Side-chain changes in a minibinder against an Hsp90 activator homologue

The target came from a Caulobacteraceae protein containing an Activator of Hsp90 ATPase homologue 1/2-like C-terminal domain: MTDVASPTPSPATSVVQDDELLIERIFDAPRDLVFSVWTQPEHLMRWWGPKTFTAIGIEQDFRVGGAYRFGMRSEEGREIWKSGVYQEIVPGERIVMTFRWEDGAWDVDNLVTVTFLPMASGRTLLRFHQTPFKTVTARDSHIGGWTSLFEKLTTYLETVQ

The starting design was a 92-residue minibinder: MTKAEKIFEFVKKFYRELAGEIEEETGEPVDLKSYEENGTSYFSDEDGNLLAVLMSDGDVAFTNPQGRVYYFSADDDDEFDEEEFEERYLPR

A model of the two together, with the target as the first chain:
């Protein structure tokens, strides 16, 4: 018997193409809270980035056609910035945005879709979809990074409830 | 079918039966929704709140009528007994 033990989709077992990733996570928080934590700079500055990274800048014009730029710093002092343009915003439900690393890492230039689905329990299923990747290695590296970031989000959500 | 798939189908059946009982008592239909996208199957109440999800990696999660969430891994291949499962996880 398993009560909510864990996790969350493994990237290795996902039903997706080699050029895409899909991560699905249940968060113990209402949808509107998860959406606000994901979209408001005051929240993003507190949790954004994989473990061992700290957010150093959140710049965004949060509207369709608006640009965003999120920066983070590793424990070794490396600064990494991602940026793109919002393609679709359905408040409380979905965000679609272009995505690239400003230093050209992984030669990534693709599309991220974040979907927030309410559960009857009052929890949230978050679907994170990113495509296309030019290599499986780039895709797998990003799965690792996003998985680490979602662990921080889980912890952060506990602090704001 | 995997155990997770059997659980997903059984939870849908459970809620459809419950919806039928409610319609009988109240005279008002209870619309439950089901759809699939990118390998994920969704089952929700009439307001769009998820009651169950069969995830793209084969894991299943659902909520019972008291709001408790249960999660079963795609790797769980134990036997599935509908009567024991309902009694343990889906109390009315």
């Amino acid at each position: 018997m398993t009560d909510v033990a864990s996790p969350t989709p493994s990237p290795a077992t996902s039903v997706v193409q080699d050029d895409e990733l899909l991560i699905e996570r249940i968060f113990d928080a209402p949808r509107d809270l998860v959406f606000s934590v994901w979209t408001q700079p005051e929240h993003l500055m507190r949790w954004w980035g994989p473990k061992t990274f700290t957010a150093i800048g959140i710049e965004q014009d949060f509207r369709v056609g608006g640009a965003y730029r999120f920066g983070m710093r590793s424990e070794e002092g490396r600064e990494i910035w991602k940026s793109g343009v919002y393609q679709e915003i359905v408040p409380g439900e979905r965000i679609v945005m272009t995505f690239r690393w400003e230093d050209g890492a992984w030669d990534v230039d693709n599309l991220v879709t974040v979907t927030f689905l309410p559960m009857a329990s009052g929890r949230t299923l978050l679907r994170f979809h990113q495509t296309p990747f030019k290599t499986v290695t780039a895709r797998d590296s990003h799965i690792g990074g996003w998985t680490s970031l979602f662990e921080k989000l889980t912890t952060y959500l506990e602090t704001v409830q | 079918m995997t155990k997770a798939e059997k659980i997903f189908e059984f939870v849908k059946k459970f809620y459809r039966e419950l919806a039928g009982e409610i319609e009988e008592e109240t005279g008002e239909p209870v619309d439950l929704k089901s759809y699939e996208e990118n390998g994920t199957s969704y089952f929700s109440d009439e307001d769009g709140n998820l009651l169950a999800v069969l995830m793209s990696d084969g894991d299943v999660a659902f909520t019972n009528p008291q709001g408790r969430v249960y999660y079963f891994s795609a790797d769980d291949d134990d036997e599935f007994d509908e009567e024991e499962f309902e009694e343990r996880y889906l109390p009315r």

The site lay mainly on target strands, where nonpolar I26, L117, M119 and L125 were accompanied by charged E24, R123 and R127. L50, in the binder's third strand, rested against target L117, M119 and L125 and formed backbone hydrogen bonds with target P118 and A120. Binder Y42, V53 and M55 extended the packing, while binder T40 and S56 hydrogen-bonded to target E24. Below, residues belong to the binder unless assigned to the target. All structures and outcomes were computed predictions, not laboratory measurements.

The G20→D + N49→Y variant was predicted to bind better than the starting design. Position 20, in the first helix, had no lasting contact with the target in either form. In the third strand, N49 had touched only target A120, whereas tyrosine covered target P118, M119 and A120. An aromatic ring plausibly suited that nonpolar patch, although neither mutation was tested alone. The variant became the current lead.

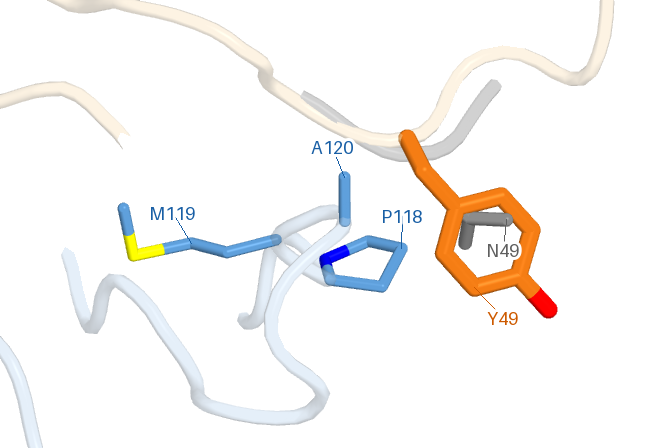
N49→Y is shown with target P118, M119 and A120, the old side chain in gray, the new one in orange and target residues in blue. Here and below, any dashes link polar atoms that lie close in one sampled model; the description keeps to bonds found in a majority of the models.

Following N38→P, the binder was expected to bind far more tightly than the current lead. This loop asparagine had only grazed target V15, L22, R127 and H129. With proline, the backbone hydrogen-bonded to target R127, which also gained a salt bridge from E37 and a hydrogen bond from T40, though T40 stopped packing against target E24. The loop probably sat better around the arginine. The mutation was kept.

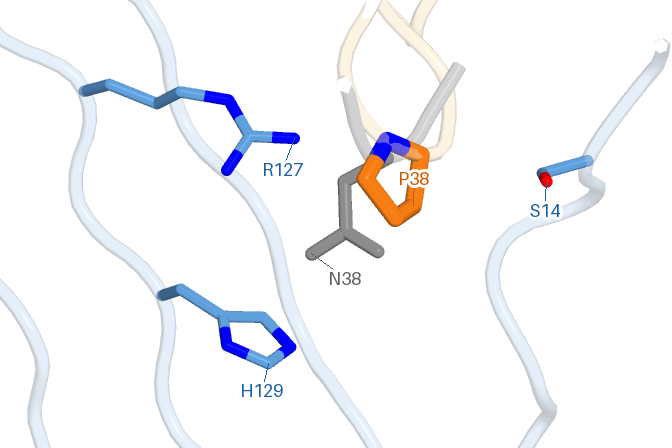
N38→P is shown with target S14, R127 and H129.

Scoring G39→H + V69→D suggested better predicted binding. Loop residue G39 had made no stable contact, but histidine lay against target V16. In the fifth strand, V69 had packed against target M119 and R123, while aspartate formed a salt bridge with that arginine and a hydrogen bond with target S121. The binder shifted, bringing D57 onto target A12 and T63 onto target A120, and giving up contacts that included the E37 and T40 bonds to target R127. Either mutation could have helped, and both were carried into the current lead.

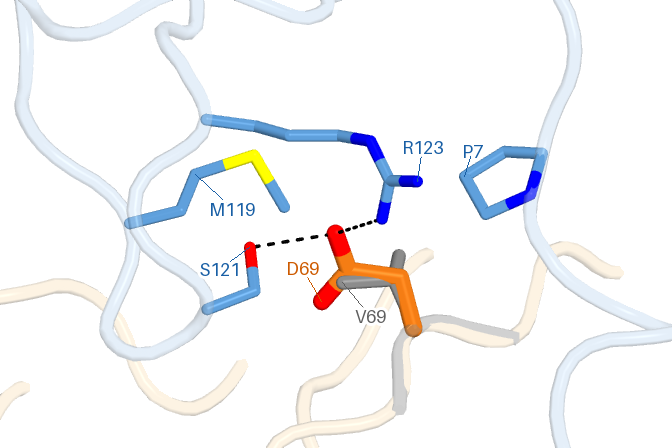
V69→D appears with target M119, S121 and R123, the old binder laid onto the new pose.

The modeled grip of the R68→N + D69→V variant loosened. Position 68, also in the fifth strand, had no lasting target contact before or after. Valine still touched target R123 but could not pair with its charge or hydrogen-bond to target S121, and T63 lost its packing against target A120 and S121. These losses seemed the likely cause, and the current lead was retained.

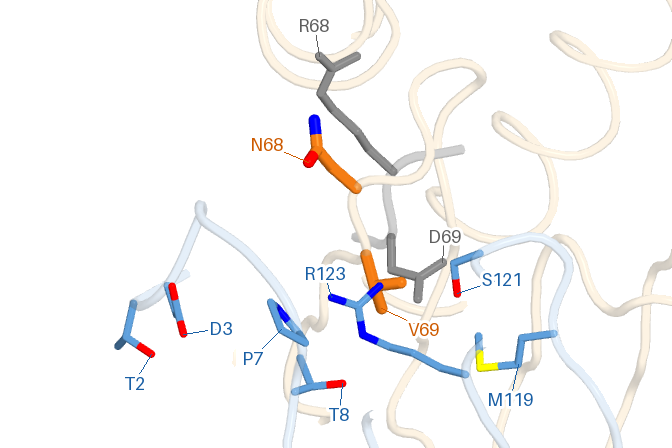
R68→N + D69→V is drawn with target residues including M119, S121 and R123.

When L50→T + A61→M was modeled, the complex was greatly destabilized. Threonine preserved the backbone bonds and the contact with target M119 but lost leucine's packing against target L117 and L125. In the fourth strand, A61 had scarcely reached target I26, whereas methionine met target I26 and M119. Meanwhile, M55 left target I26 and D57 left target A12. A short, polar residue at 50 may have underfilled the hydrophobic patch, but the effects were not separated. Neither mutation was kept.

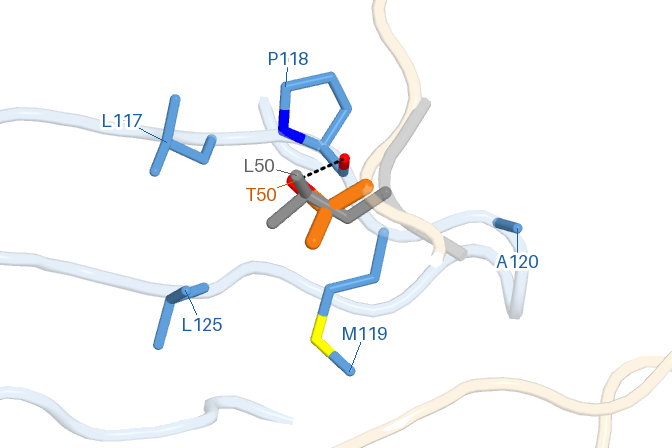
L50→T is shown with target L117, P118, M119, A120 and L125.

The L50→Y + Y71→L variant was judged far worse than the current lead in predicted binding. L50 had been well packed, while Y71, in the fifth strand, had only brushed target S10, A12 and I26. The variant could not be placed reliably on the target, so its contacts offered no explanation. Tyrosine may have been too bulky at 50, although the loss of the ring at 71 could also have mattered. The pair was dropped.

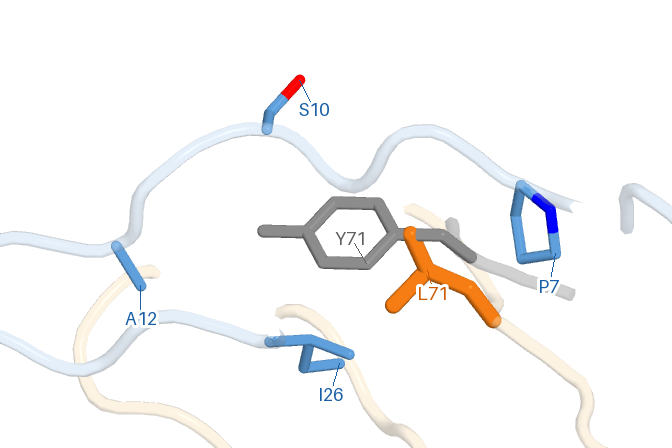
Y71→L is drawn with target P7, S10, A12 and I26.

Following A61→L, the binder was expected to bind about as tightly as the current lead. Leucine reached target I26 and M119, and R88 gained a salt bridge with target D3, but M55 again lost its hold on target I26. The larger side chain apparently traded one hydrophobic contact for another. Alanine stayed.

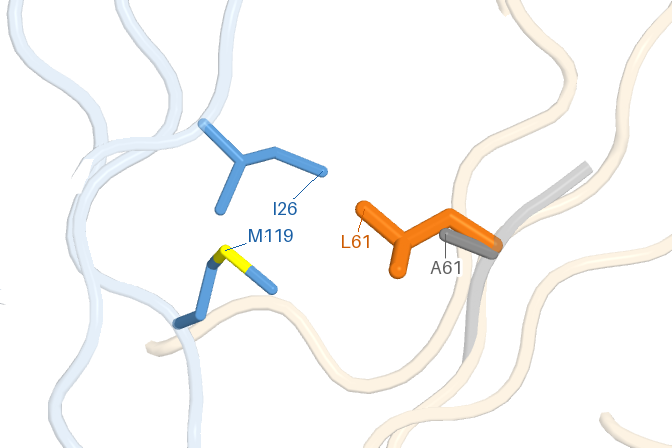
A61→L appears beside target I26 and M119.

Scoring P38→D + R68→Y suggested essentially unchanged binding in the model. Aspartate kept the backbone hydrogen bond to target R127 and added a salt bridge, while the E37 backbone and T40 also bonded to that arginine. Tyrosine at 68 found no steady partner. The backbone bond common to proline and aspartate may have mattered more than the added charge. The current lead was unchanged.

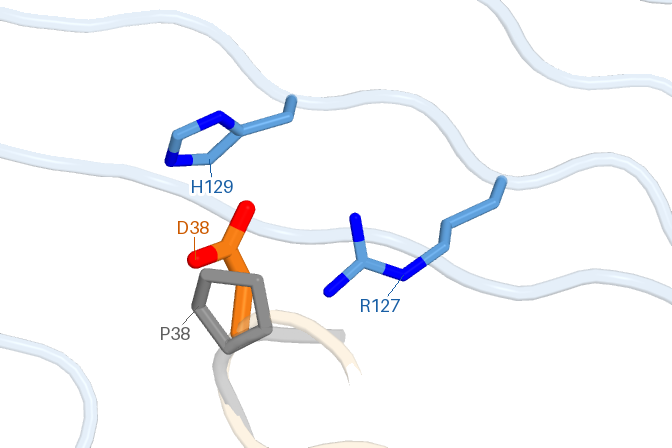
P38→D is shown with target R127 and H129, the old binder laid onto the new pose.

The predicted grip of the Y70→L variant neither tightened nor loosened appreciably. This fifth-strand tyrosine had made no lasting contact, whereas leucine touched target D3, which also formed a salt bridge with R68. Contacts so near the end of the target chain, a region that is often mobile, may have been worth little. The mutation was not kept.

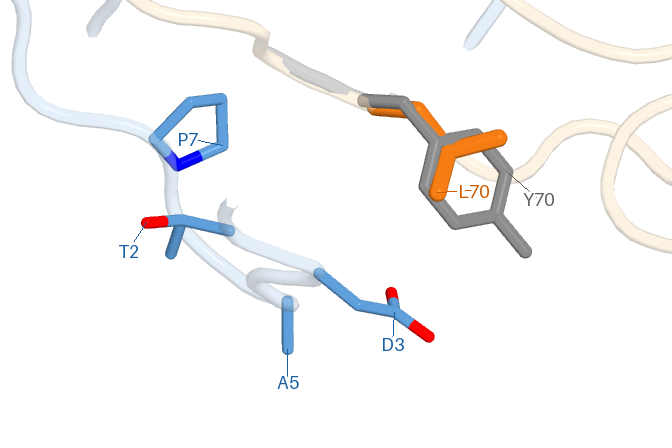
Y70→L is drawn with target T2, D3, A5 and P7.

When D69→Q was modeled, the complex was greatly destabilized. The bonds to target S121 and R123 disappeared, and the binder adopted a different pose, with glutamine against target V15, V16 and L22 and backbone hydrogen bonds to target S14 and V15. Glutamine is polar but longer and uncharged, so the result suggested that aspartate's short acidic side chain helped fix the binder's position. D69 was retained.

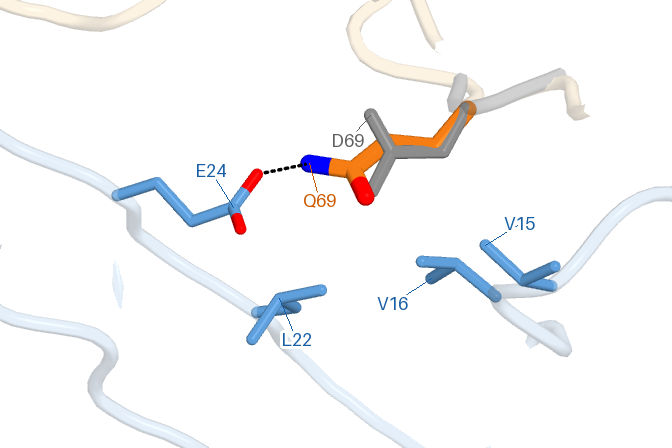
D69→Q appears with target V15, V16, L22 and E24, the old binder laid onto the new pose.

The R68→H + D69→W variant was predicted to bind worse than the current lead. Position 68 remained without a steady contact. Tryptophan lay against target M119, A120 and R123 and hydrogen-bonded to the target A120 backbone, but the salt bridge was gone. Despite some gains elsewhere, L50 lost target L117, V53 lost target L125 and T63 lost target A120. The large ring apparently could not repay these losses, and both mutations were discarded.

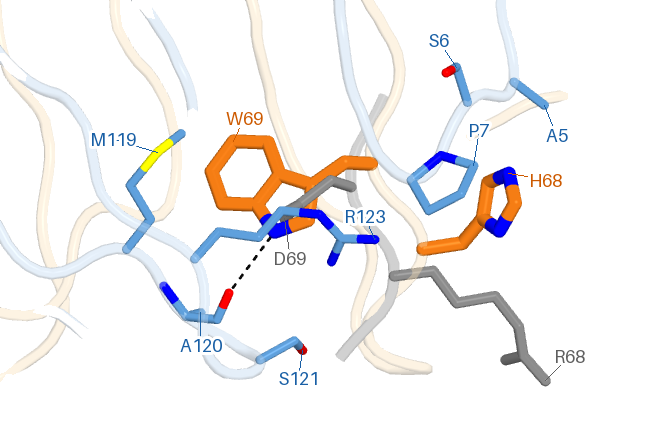
R68→H + D69→W is shown with target residues including M119, A120, S121 and R123.

Following D57→H + Y70→R, the expected binding stayed about the same. Loop position 57 exchanged a contact with target A12 for one with target S14, arginine at 70 made no lasting contact, and T40 regained its packing against target E24. Both positions seemed tolerant of change, and the current lead stood.

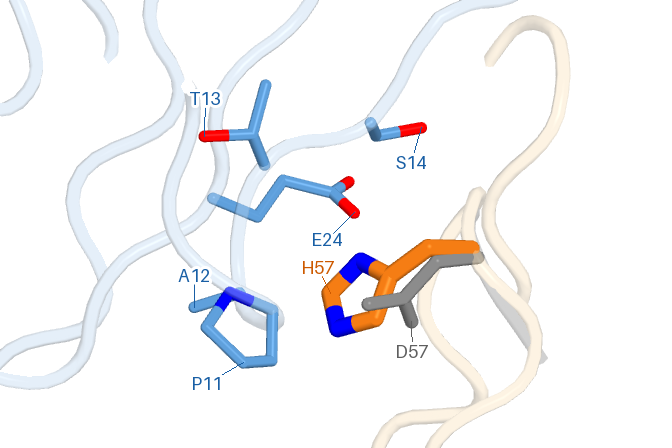
D57→H is drawn with target P11, A12, T13, S14 and E24.

Scoring H39→I pointed to much poorer predicted binding. Isoleucine kept histidine's contact with target V16 and added one with target L22, so the contacts did not explain the loss. A side chain branched close to the backbone may have suited this loop poorly. Histidine was kept.

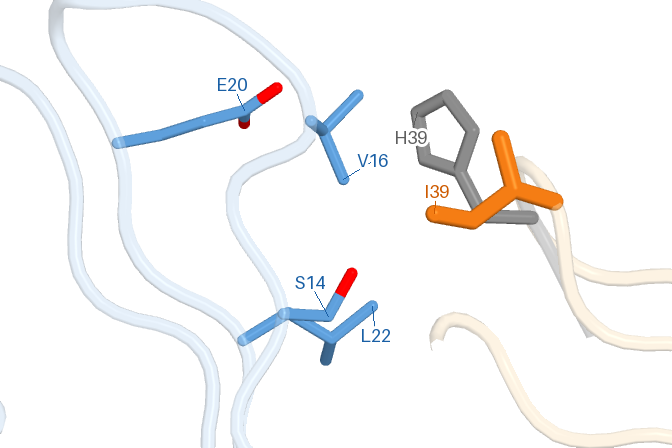
H39→I appears with target S14, V16, E20 and L22.

The computed grip of the D69→V variant loosened. Valine packed against target M119 and R123 in place of the salt bridge and the hydrogen bond to target S121, and T63 again left target A120 and S121. Because R68 was untouched, this variant isolated the advantage of aspartate over valine, most plausibly its polar bonds. The current lead remained.

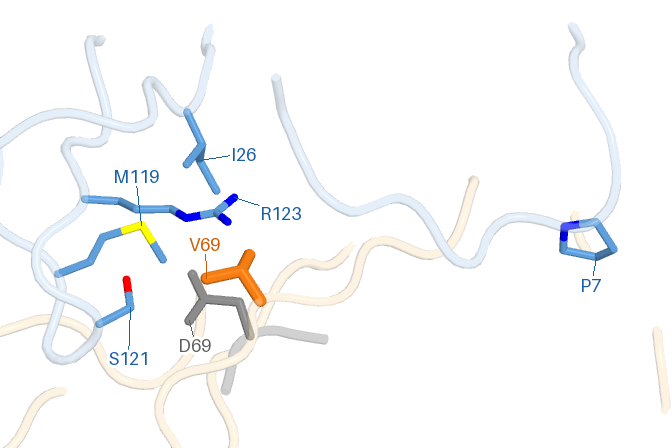
D69→V is shown with target P7, I26, M119, S121 and R123.

When Y42→T + A61→Y was modeled, the complex was destabilized. In the second strand, threonine lost the packing that Y42 had made with target L117. Tyrosine at 61 reached target I26, but M55 left that residue and the binder shifted, with T40 gaining a hydrogen bond to target R127. Either the missing ring at 42 or the added bulk at 61 could have been responsible. Neither mutation was adopted.

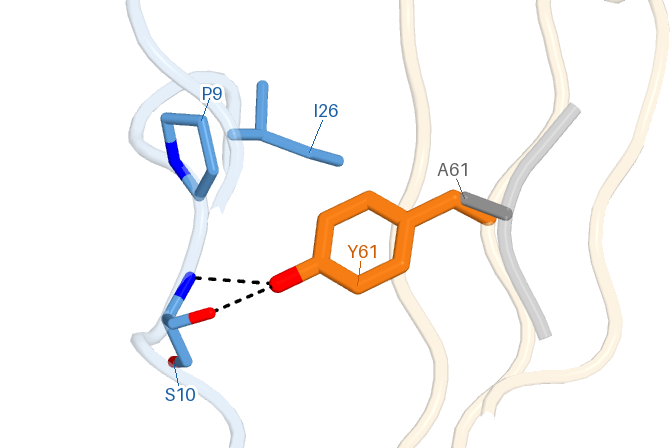
A61→Y is drawn with target P9, S10 and I26.

The best design overall carried G20→D + N38→P + G39→H + N49→Y + V69→D and was predicted to bind far better than the start, with a confidently modeled interface: MTKAEKIFEFVKKFYRELADEIEEETGEPVDLKSYEEPHTSYFSDEDGYLLAVLMSDGDVAFTNPQGRDYYFSADDDDEFDEEEFEERYLPR

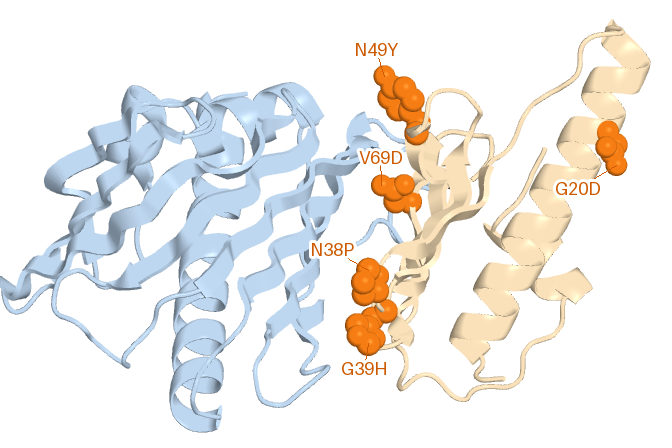
The whole final complex is shown with the target in pale blue, the binder in pale orange and the side chains that differ from the start as orange spheres.

The predictions favored a hydrophobic center bordered by specific polar bonds. Leucine at 50 covered target L117, M119 and L125 while its backbone paired with the target's, and aromatic Y42 and Y49 and nonpolar V53 and M55 extended that surface. Around it, the models favored aspartate at 69 for target R123 and S121, a residue at 38 that allowed a backbone bond to target R127, as proline and aspartate did, and histidine at 39 against target V16. T40 and S56 supplied hydrogen bonds to target E24.

The predictions argued against valine or glutamine at 69 and isoleucine at 39. Tryptophan at 69, threonine or tyrosine at 50 and threonine at 42 were also disfavored, though each appeared only alongside another mutation. Larger residues at 61 consistently cost the M55 contact with target I26, and no variant that changed 57, 68 or 70 improved predicted binding.